# Tuning an antibody against 3-dehydroquinate dehydratase

A lone phenylalanine, set in a loop beside a histidine, marks this site on 3-dehydroquinate dehydratase from Enterobacterales. Nearby lie a β-strand and a helix bearing arginines. The binder is an antibody Fv. Every structure and every effect on binding here comes from a prediction model, not from an experiment.

Target sequence: MRMPAGVKVIMSNHDFHKTPAQEDIIYRLRRMQDLGADLPKIAVMPQSPQDVLTLLAATLTMKEKYATRPLITMSMANPWR

Starting antibody: VH: QVQLVQSGAEVKKPGSSVKVSCKASGGSISNLIISWVRQAPGQGLEWMGWIFPKNDVTNYAQKFQGRVIITADESSNTAYMELNSLKSEDTAVYYCAKLIIPGTRGPGDDEDEDIDIWGQGTMVTVSS VL: DIVLTQTPLSLPVSLGDQASISCRSSQSFVDFGGNSRLHWYLQKPGQSPKLLIYKASNRYSGVPDRFSGSGSGTDFTLKISRVEAEDLGVYFCSQDDGDLAVTFGAGTKLELK

This is the structural model for those sequences.
């Protein structure tokens, strides 16, 4: 939903317990874009280093193939440490 | 049903550290995301950071990065907040809280009632 | 950074008055249904904050129906239809960003004239 006064709309999805599959992350981001978000945002919890890579791969694919606006994608921990 | 009970008031000298405890009852702390929020006398609320004990994951507000350490001990069902290099400006009531963060109504996110629970607060006085 | 601006900072009232408190956010944060992620708290003297309203207009459990929230986008209002003595204290708006960070407004003190 877009604000009449030109205020940017930030729409969020989150999972504080796990990282969804790459295609699910992309689906959620596209859904937010289609619903009119100016800044789609997703925050997910990694369980492994692979989960961080999954988020990064989803972000790259979204940016290259589907995004028409900026994105925020966040992995909420650093599992390499 | 879940309750958060904090340690007692502290008086500290500048340059020292304080460690405030926050013990949960009526439920396990492991699945709670515990935030710390402080309030200087006569002032507003200031979010400091959170911990998710199950994964031992923390996030700190930029203002406190480098001075605050948030930890949890699942065996004692207790979260802790340590603030280092205290200054007189750090005089405040410190709260632990499970803050309401509602679901997003999106895929993978089931929007049931969320809860908001605050500890009673711990006064920390830093006097020169 | 999110900035929440509350007006007024002090609101003197008589018991039985209607009270209205405003919160303006520098950014609009919404869920998938377009519902705003803005919340209202009351802190009574000597107590911890207590949640009153979440997502702009939903009363939290146990909150009397004289409290109502409204607004969308960046402009939000909390109304108390008939102020009682137990309603005195400081009201804060807050906004979560969907990933655990929370911002609070500076507060509005509801006090007797």
């Amino acid at each position: 939903m877009r604000m009449p006064a030109g205020v940017k709309v930030i729409m969020s999805n989150h999972d504080f317990h796990k990282t969804p599959a790459q295609e699910d992350i992309i689906y959620r981001l596209r859904r937010m874009q289609d619903l009119g978000a100016d800044l789609p945002k997703i925050a997910v919890m990694p369980q492994s280093p692979q989960d961080v890579l999954t988020l990064l791969a989803a972000t790259l694919t979204m940016k290259e193939k589907y995004a028409t606006r900026p994105l925020i994608t966040m992995s909420m921990a650093n599992p390499w440490r | 049903q879940v309750q958060l009970v904090q340690s007692g008031a502290e008086v500290k000298k500048p340059g020292s550290s304080v460690k405030v405890s926050c013990k949960a009852s009526g439920g396990s702390i492991s699945n709670l995301i515990i935030s710390w929020v402080r309030q200087a006398p006569g002032q507003g609320l200031e979010w400091m950071g959170w911990i998710f004990p199950k994964n031992d994951v923390t996030n700190y507000a930029q203002k406190f990065q480098g001075r605050v350490i948030i930890t949890a001990d699942e065996s004692s069902n207790t979260a802790y907040m340590e603030l280092n290099s205290l200054k007189s400006e750090d005089t405040a009531v410190y709260y632990c809280a499970k803050l309401i963060i509602p679901g997003t109504r999106g895929p993978g996110d089931d929007e049931d009632e969320d809860i908001d629970i605050w500890g009673q607060g711990t006064m920390v006085t830093v006097s020169s | 950074d999110i900035v929440l601006t509350q007006t007024p900072l002090s609101l003197p009232v008589s018991l039985g008055d209607q009270a209205s408190i405003s919160c303006r956010s520098s950014q609009s944060f919404v869920d998938f249904g377009g519902n705003s992620r803005l919340h209202w708290y009351l802190q009574k003297p000597g107590q911890s904050p207590k949640l009153l309203i979440y997502k702009a207009s939903n009363r939290y459990s146990g909150v009397p129906d004289r409290f109502s929230g409204s607004g969308s986008g960046t402009d939000f209002t909390l109304k108390i239809s008939r102020v009682e003595a137990e309603d005195l204290g400081v009201y804060f708006c807050s906004q979560d960003d969907g990933d655990l960070a929370v911002t609070f407004g500076a507060g509005t003190k509801l006090e007797l004239k």

The prefixes H: and L: mark the antibody's heavy and light chains, each numbered sequentially, and unprefixed residues belong to the target. Each step mutates the reference, the best design so far, and is compared with it.

## Step 1: V to L at position L:30, G to D at position L:33

In CDR-L1, L:V30 makes backbone hydrogen bonds with I10 and S12 and rests against M11. L:G33 has no lasting contact.

The double mutant is more likely to bind, by the model, and becomes the reference. Leucine keeps those contacts and also reaches V9, while the aspartate brushes R31. Better hydrophobic coverage and a complementary charge could both contribute.

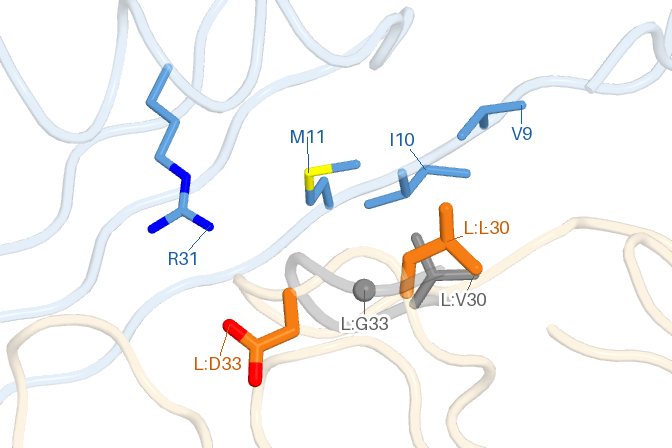
V to L at L:30 and G to D at L:33, with old side chains gray, new ones orange, and target residues V9, I10, M11 and R31 blue. Each close-up shows one of several predicted models, with close polar atoms joined by dashes; a bond that most other predictions lack is treated as absent in the text.

## Step 2: L to V at position L:30, F to L at position L:32, R to Y at position L:37

L:L30 covers V9 and M11. L:F32 lies against N13, R28, R31 and M32, and both it and L:R37 hydrogen-bond to the S12 backbone.

The calculation strongly disfavors the trio. Valine gives up V9, leucine trades the S12 bond for one to R31, and tyrosine still bonds to S12. H:P107 also leaves N13 and R28, so the cost may be spread out.

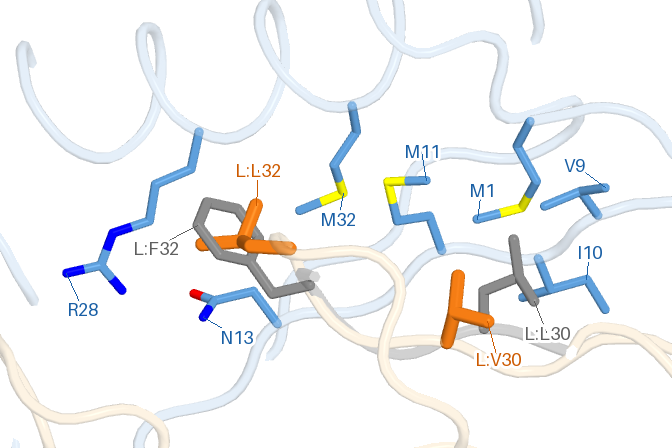
F to L at L:32 and L to V at L:30, with V9, M11, N13, R28 and M32.

## Step 3: F to L at position L:29, L to V at position L:30, R to Y at position L:37

L:F29 leans on I10, beside the strand contacts of L:L30 and L:R37.

This variant is far less likely to bind, by the model, which cannot place it reliably. Altering several strand contacts together may loosen the whole loop.

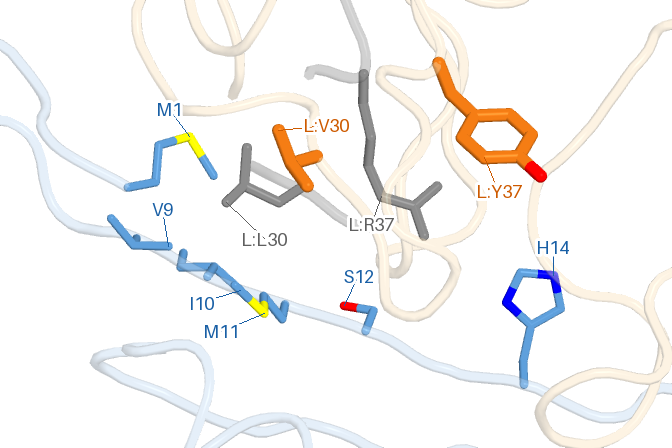
L to V at L:30 and R to Y at L:37, with V9, M11, S12 and H14.

## Step 4: W to F at position H:50, L to H at position L:30

H:W50, in CDR-H2, only grazes F16, while L:L30 sits against V9 and M11.

The pair is disfavored by the calculation. H:F50 meets F16 more fully and CDR-H3 gains backbone bonds, but histidine loses V9 and H:P107 loses its bond to N13. A polar ring may suit this greasy patch poorly.

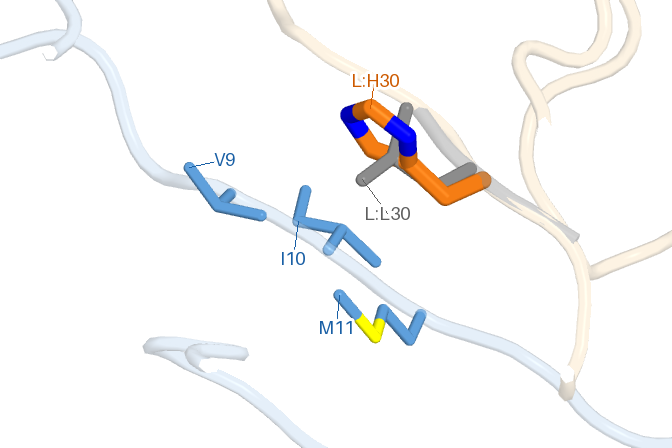
L to H at L:30, with V9, I10 and M11.

## Step 5: D to N at position H:110, F to M at position L:29, D to F at position L:31

H:D110 is at the fringe of H14 and F16, L:F29 contacts I10, and L:D31 skims M11 and S12.

The model rates binding much less likely and finds no dependable arrangement, leaving no contacts to explain why.

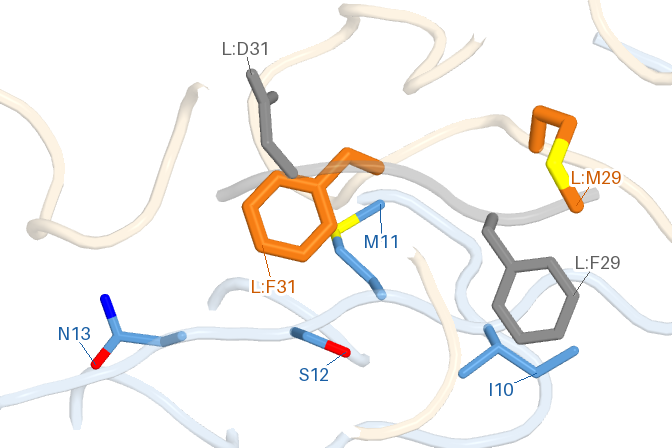
D to F at L:31 and F to M at L:29, overlaid on the reference pose, with I10, M11, S12 and N13.

## Step 6: P to G at position H:107, L to V at position L:30

H:P107, in CDR-H3, touches R28 and bonds to N13 through its backbone. L:L30 spans V9 and M11.

By the model, this design is less likely to bind. Glycine holds no stable contact, and valine falls short of V9. Lost packing and a floppier loop are plausible causes.

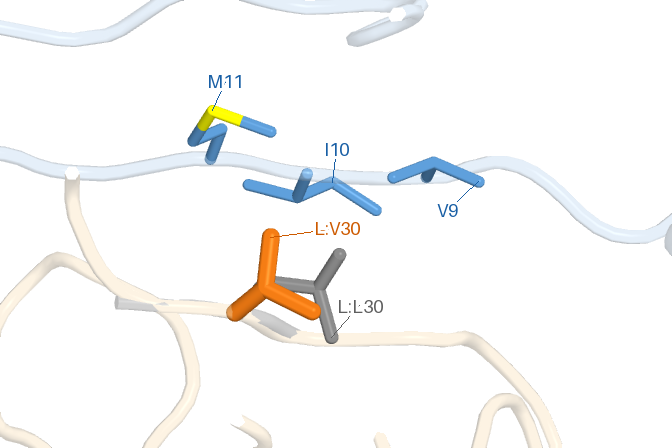
L to V at L:30, with V9, I10 and M11.

## Step 7: F to H at position L:29, G to D at position L:98

L:F29 rests on I10, and L:G98, in CDR-L3, offers a backbone hydrogen bond to H14.

The calculation favors the pair, and both mutations carry forward. Histidine stays on I10. The aspartate keeps the H14 bond, reaches I10, and forms a salt bridge and a backbone bond with K41. That charge pairing is an attractive explanation, though the heavy chain also gains contact with F16 and H17.

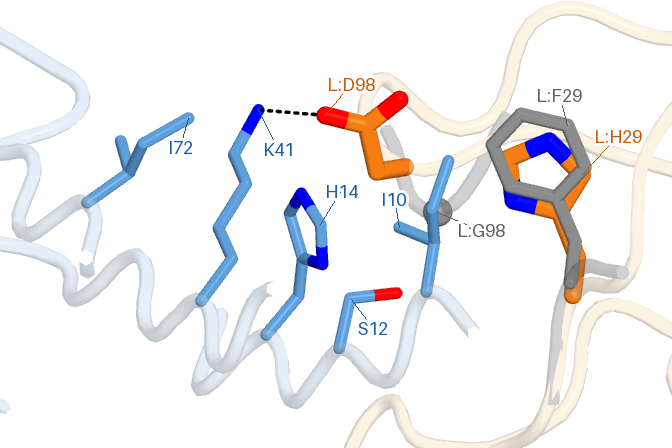
G to D at L:98 and F to H at L:29, with I10, H14 and K41.

## Step 8: I to L at position H:33, P to R at position H:107

H:I33 sits against F16, and H:P107 against R28.

Predicted binding is about the same, so the reference stands. Leucine keeps F16. Arginine forms a salt bridge with D24 and lies along Y27 and R28, where nearby positive charge might offset the gain.

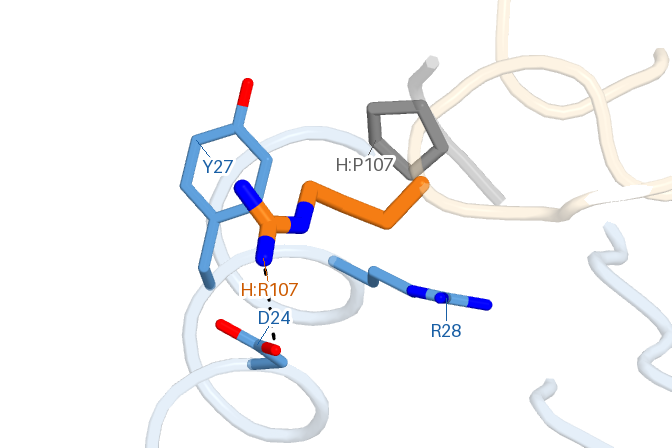
P to R at H:107, with D24, Y27 and R28.

## Step 9: T to A at position H:104, L to F at position L:30

H:T104 touches F16, and L:L30 now contacts M1 as well as V9 and M11.

The calculation has no real preference, and neither mutation is kept. Alanine lets go of F16, while phenylalanine preserves leucine's contacts. The patch seems to accept a larger hydrophobic group.

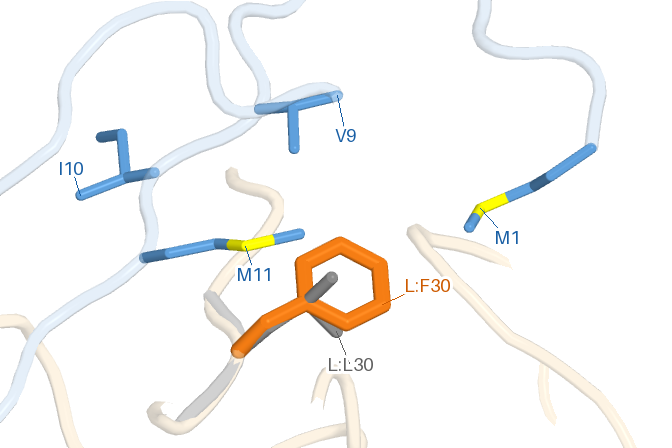
L to F at L:30, with M1, V9, I10 and M11.

## Step 10: H to L at position L:29, D to G at position L:98

Both old residues contact I10, and L:D98 also holds H14 and K41.

The result is far less likely to bind, by the model. The antibody shifts, leucine leaves I10, and glycine retains only a faint touch on H14. Losing the ring and the salt bridge together probably unseats the light chain.

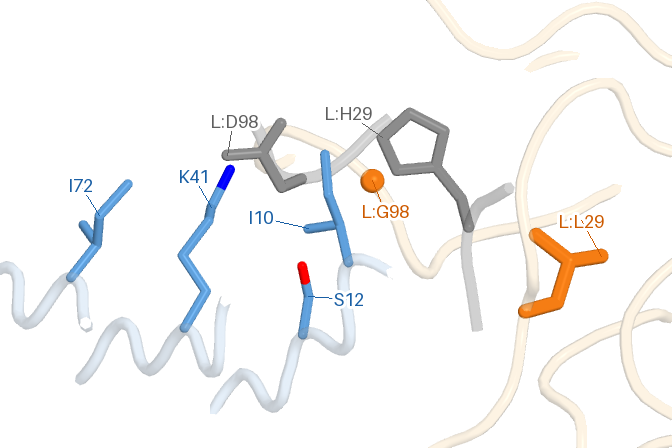
D to G at L:98 and H to L at L:29, with I10, S12 and K41.

## Step 11: D to E at position L:33, L to E at position L:100

L:D33 forms a salt bridge with R31, and L:L100 nestles against H14 and F16.

These mutations are heavily disfavored by the calculation. L:E33 scarcely meets R31. L:E100 bonds to H14 and pairs with K41 but abandons F16. Another acid near K41 apparently cannot repay the lost bridge and hydrophobic contact.

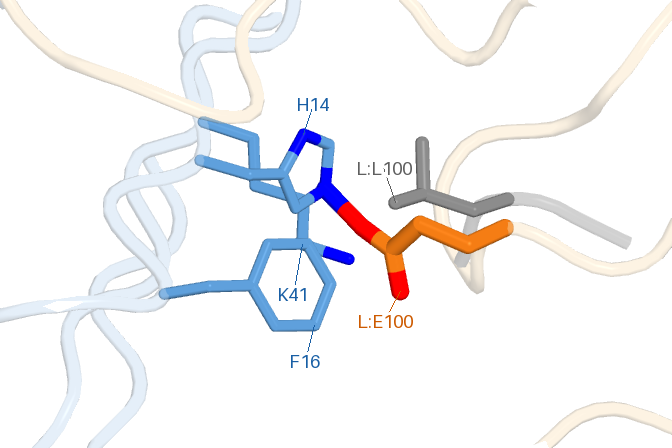
L to E at L:100, with H14, F16 and K41.

## Step 12: P to R at position H:107, G to R at position H:108, F to L at position L:32

H:P107 touches R28, and H:G108 has no regular partner. L:F32 lies against N13, Y27, R28, R31 and M32.

The model finds this combination more likely to bind, making it the reference. H:R107 bridges to D24 and covers Y27, despite the like charge of R28. L:L32 releases Y27 and adds a backbone bond to R31. H:R108 stays clear of the target, while H:G106 gains bonds to N13 and H14.

Arginine at H:107 brought no gain in step 8, and leucine at L:32 was part of the loss in step 2. Perhaps the smaller leucine makes room for the arginine, but no variant isolates this.

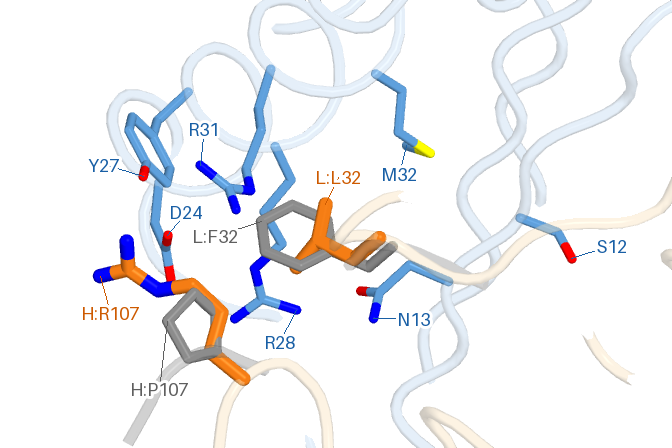
F to L at L:32 and P to R at H:107, with D24, Y27, R28, R31 and M32.

## Step 13: G to Y at position H:106, L to G at position L:32

The H:G106 backbone bonds to N13 and H14, and L:L32 fits between N13 and the helix.

Binding becomes far less likely in the model, with no trustworthy placement. Tyrosine may crowd a close backbone approach, and glycine may leave a hollow.

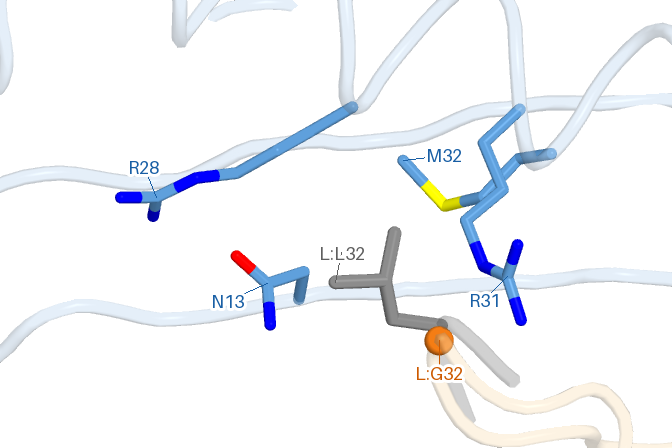
L to G at L:32, overlaid on the reference pose, with N13, R28, R31 and M32.

## Step 14: R to Q at position H:105, L to V at position L:30

H:R105 lies along H17 and hydrogen-bonds to it. L:L30 covers V9 and M11.

The calculation weighs strongly against this pair. Valine keeps leucine's contacts here, but glutamine leaves H17, and H:T104 and H:G106 lose their backbone bonds. The arginine may brace CDR-H3.

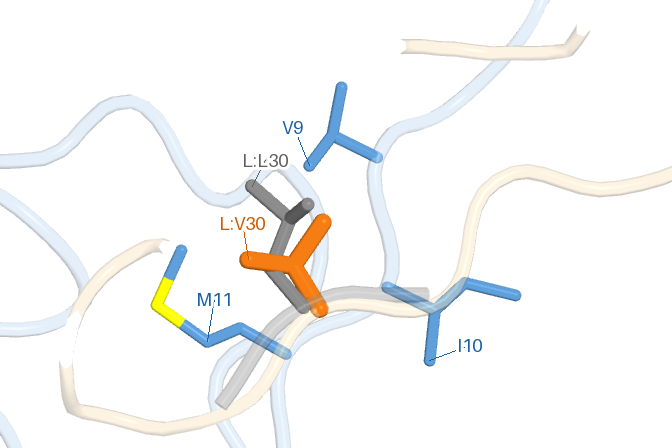
L to V at L:30, with V9, I10 and M11.

## Step 15: F to N at position H:52, L to M at position L:32

H:F52 contacts F16 and H17, while L:L32 touches N13, R28, R31 and M32.

By the model, the mutant is much less likely to bind. Asparagine hardly reaches F16, methionine loses R31, and CDR-H3 slips from F16 and H17. The aromatic ring probably helps enclose that target loop.

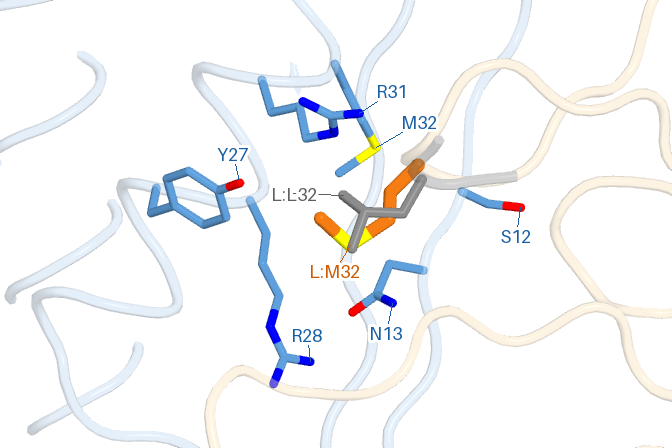
L to M at L:32, with N13, R28, R31 and M32.

## Step 16: L to V at position L:30, L to F at position L:32, D to G at position L:98

L:L30 holds the strand, L:L32 the helix, and L:D98 the charge of K41.

Restoring these starting residues is strongly disfavored by the calculation. Phenylalanine keeps the helix contacts, but valine loses V9, glycine loses the salt bridge, and CDR-H3 sheds bonds to H14 and F16. The damage is likely shared.

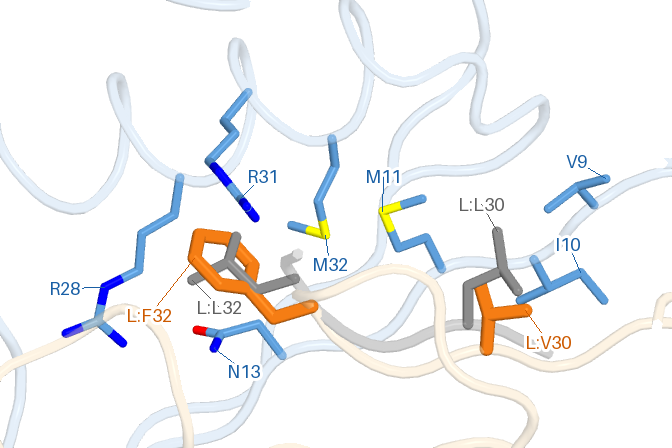
L to F at L:32 and L to V at L:30, with V9, M11, R31 and M32.

## The final design

The best design comes from step 12. It carries L:H29, L:L30, L:L32, L:D33, L:D98, H:R107 and H:R108. By the model, it is far more likely to bind than the start, and its interface is confidently predicted.

Final antibody: VH: QVQLVQSGAEVKKPGSSVKVSCKASGGSISNLIISWVRQAPGQGLEWMGWIFPKNDVTNYAQKFQGRVIITADESSNTAYMELNSLKSEDTAVYYCAKLIIPGTRGRRDDEDEDIDIWGQGTMVTVSS VL: DIVLTQTPLSLPVSLGDQASISCRSSQSHLDLDGNSRLHWYLQKPGQSPKLLIYKASNRYSGVPDRFSGSGSGTDFTLKISRVEAEDLGVYFCSQDDDDLAVTFGAGTKLELK

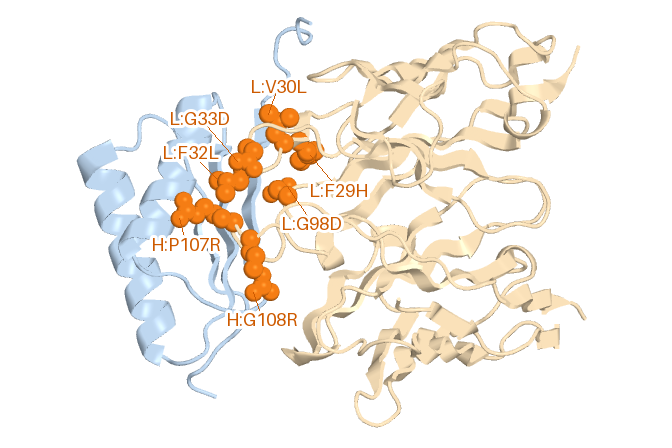
The final complex, with the target pale blue, the antibody pale orange, and side chains changed from the start as orange spheres.

## What this target wants

Mutations always came in groups, so these preferences are inferences. Along the strand, the predictions favor backbone pairing with I10 and S12, a ring at L:29, and leucine or phenylalanine at L:30. At the helix, they favor leucine at L:32 alongside arginine at H:107, which reaches D24. Aspartates at L:33 and L:98 answer R31 and K41.

Around F16 and H17, the model prefers an aromatic H:52, a hydrophobic L:100, arginine at H:105 and glycine at H:106. The calculations argue against polar replacements beside F16, valine or histidine at L:30, glycine at L:32 or L:98, and adding a salt bridge at the expense of existing contacts.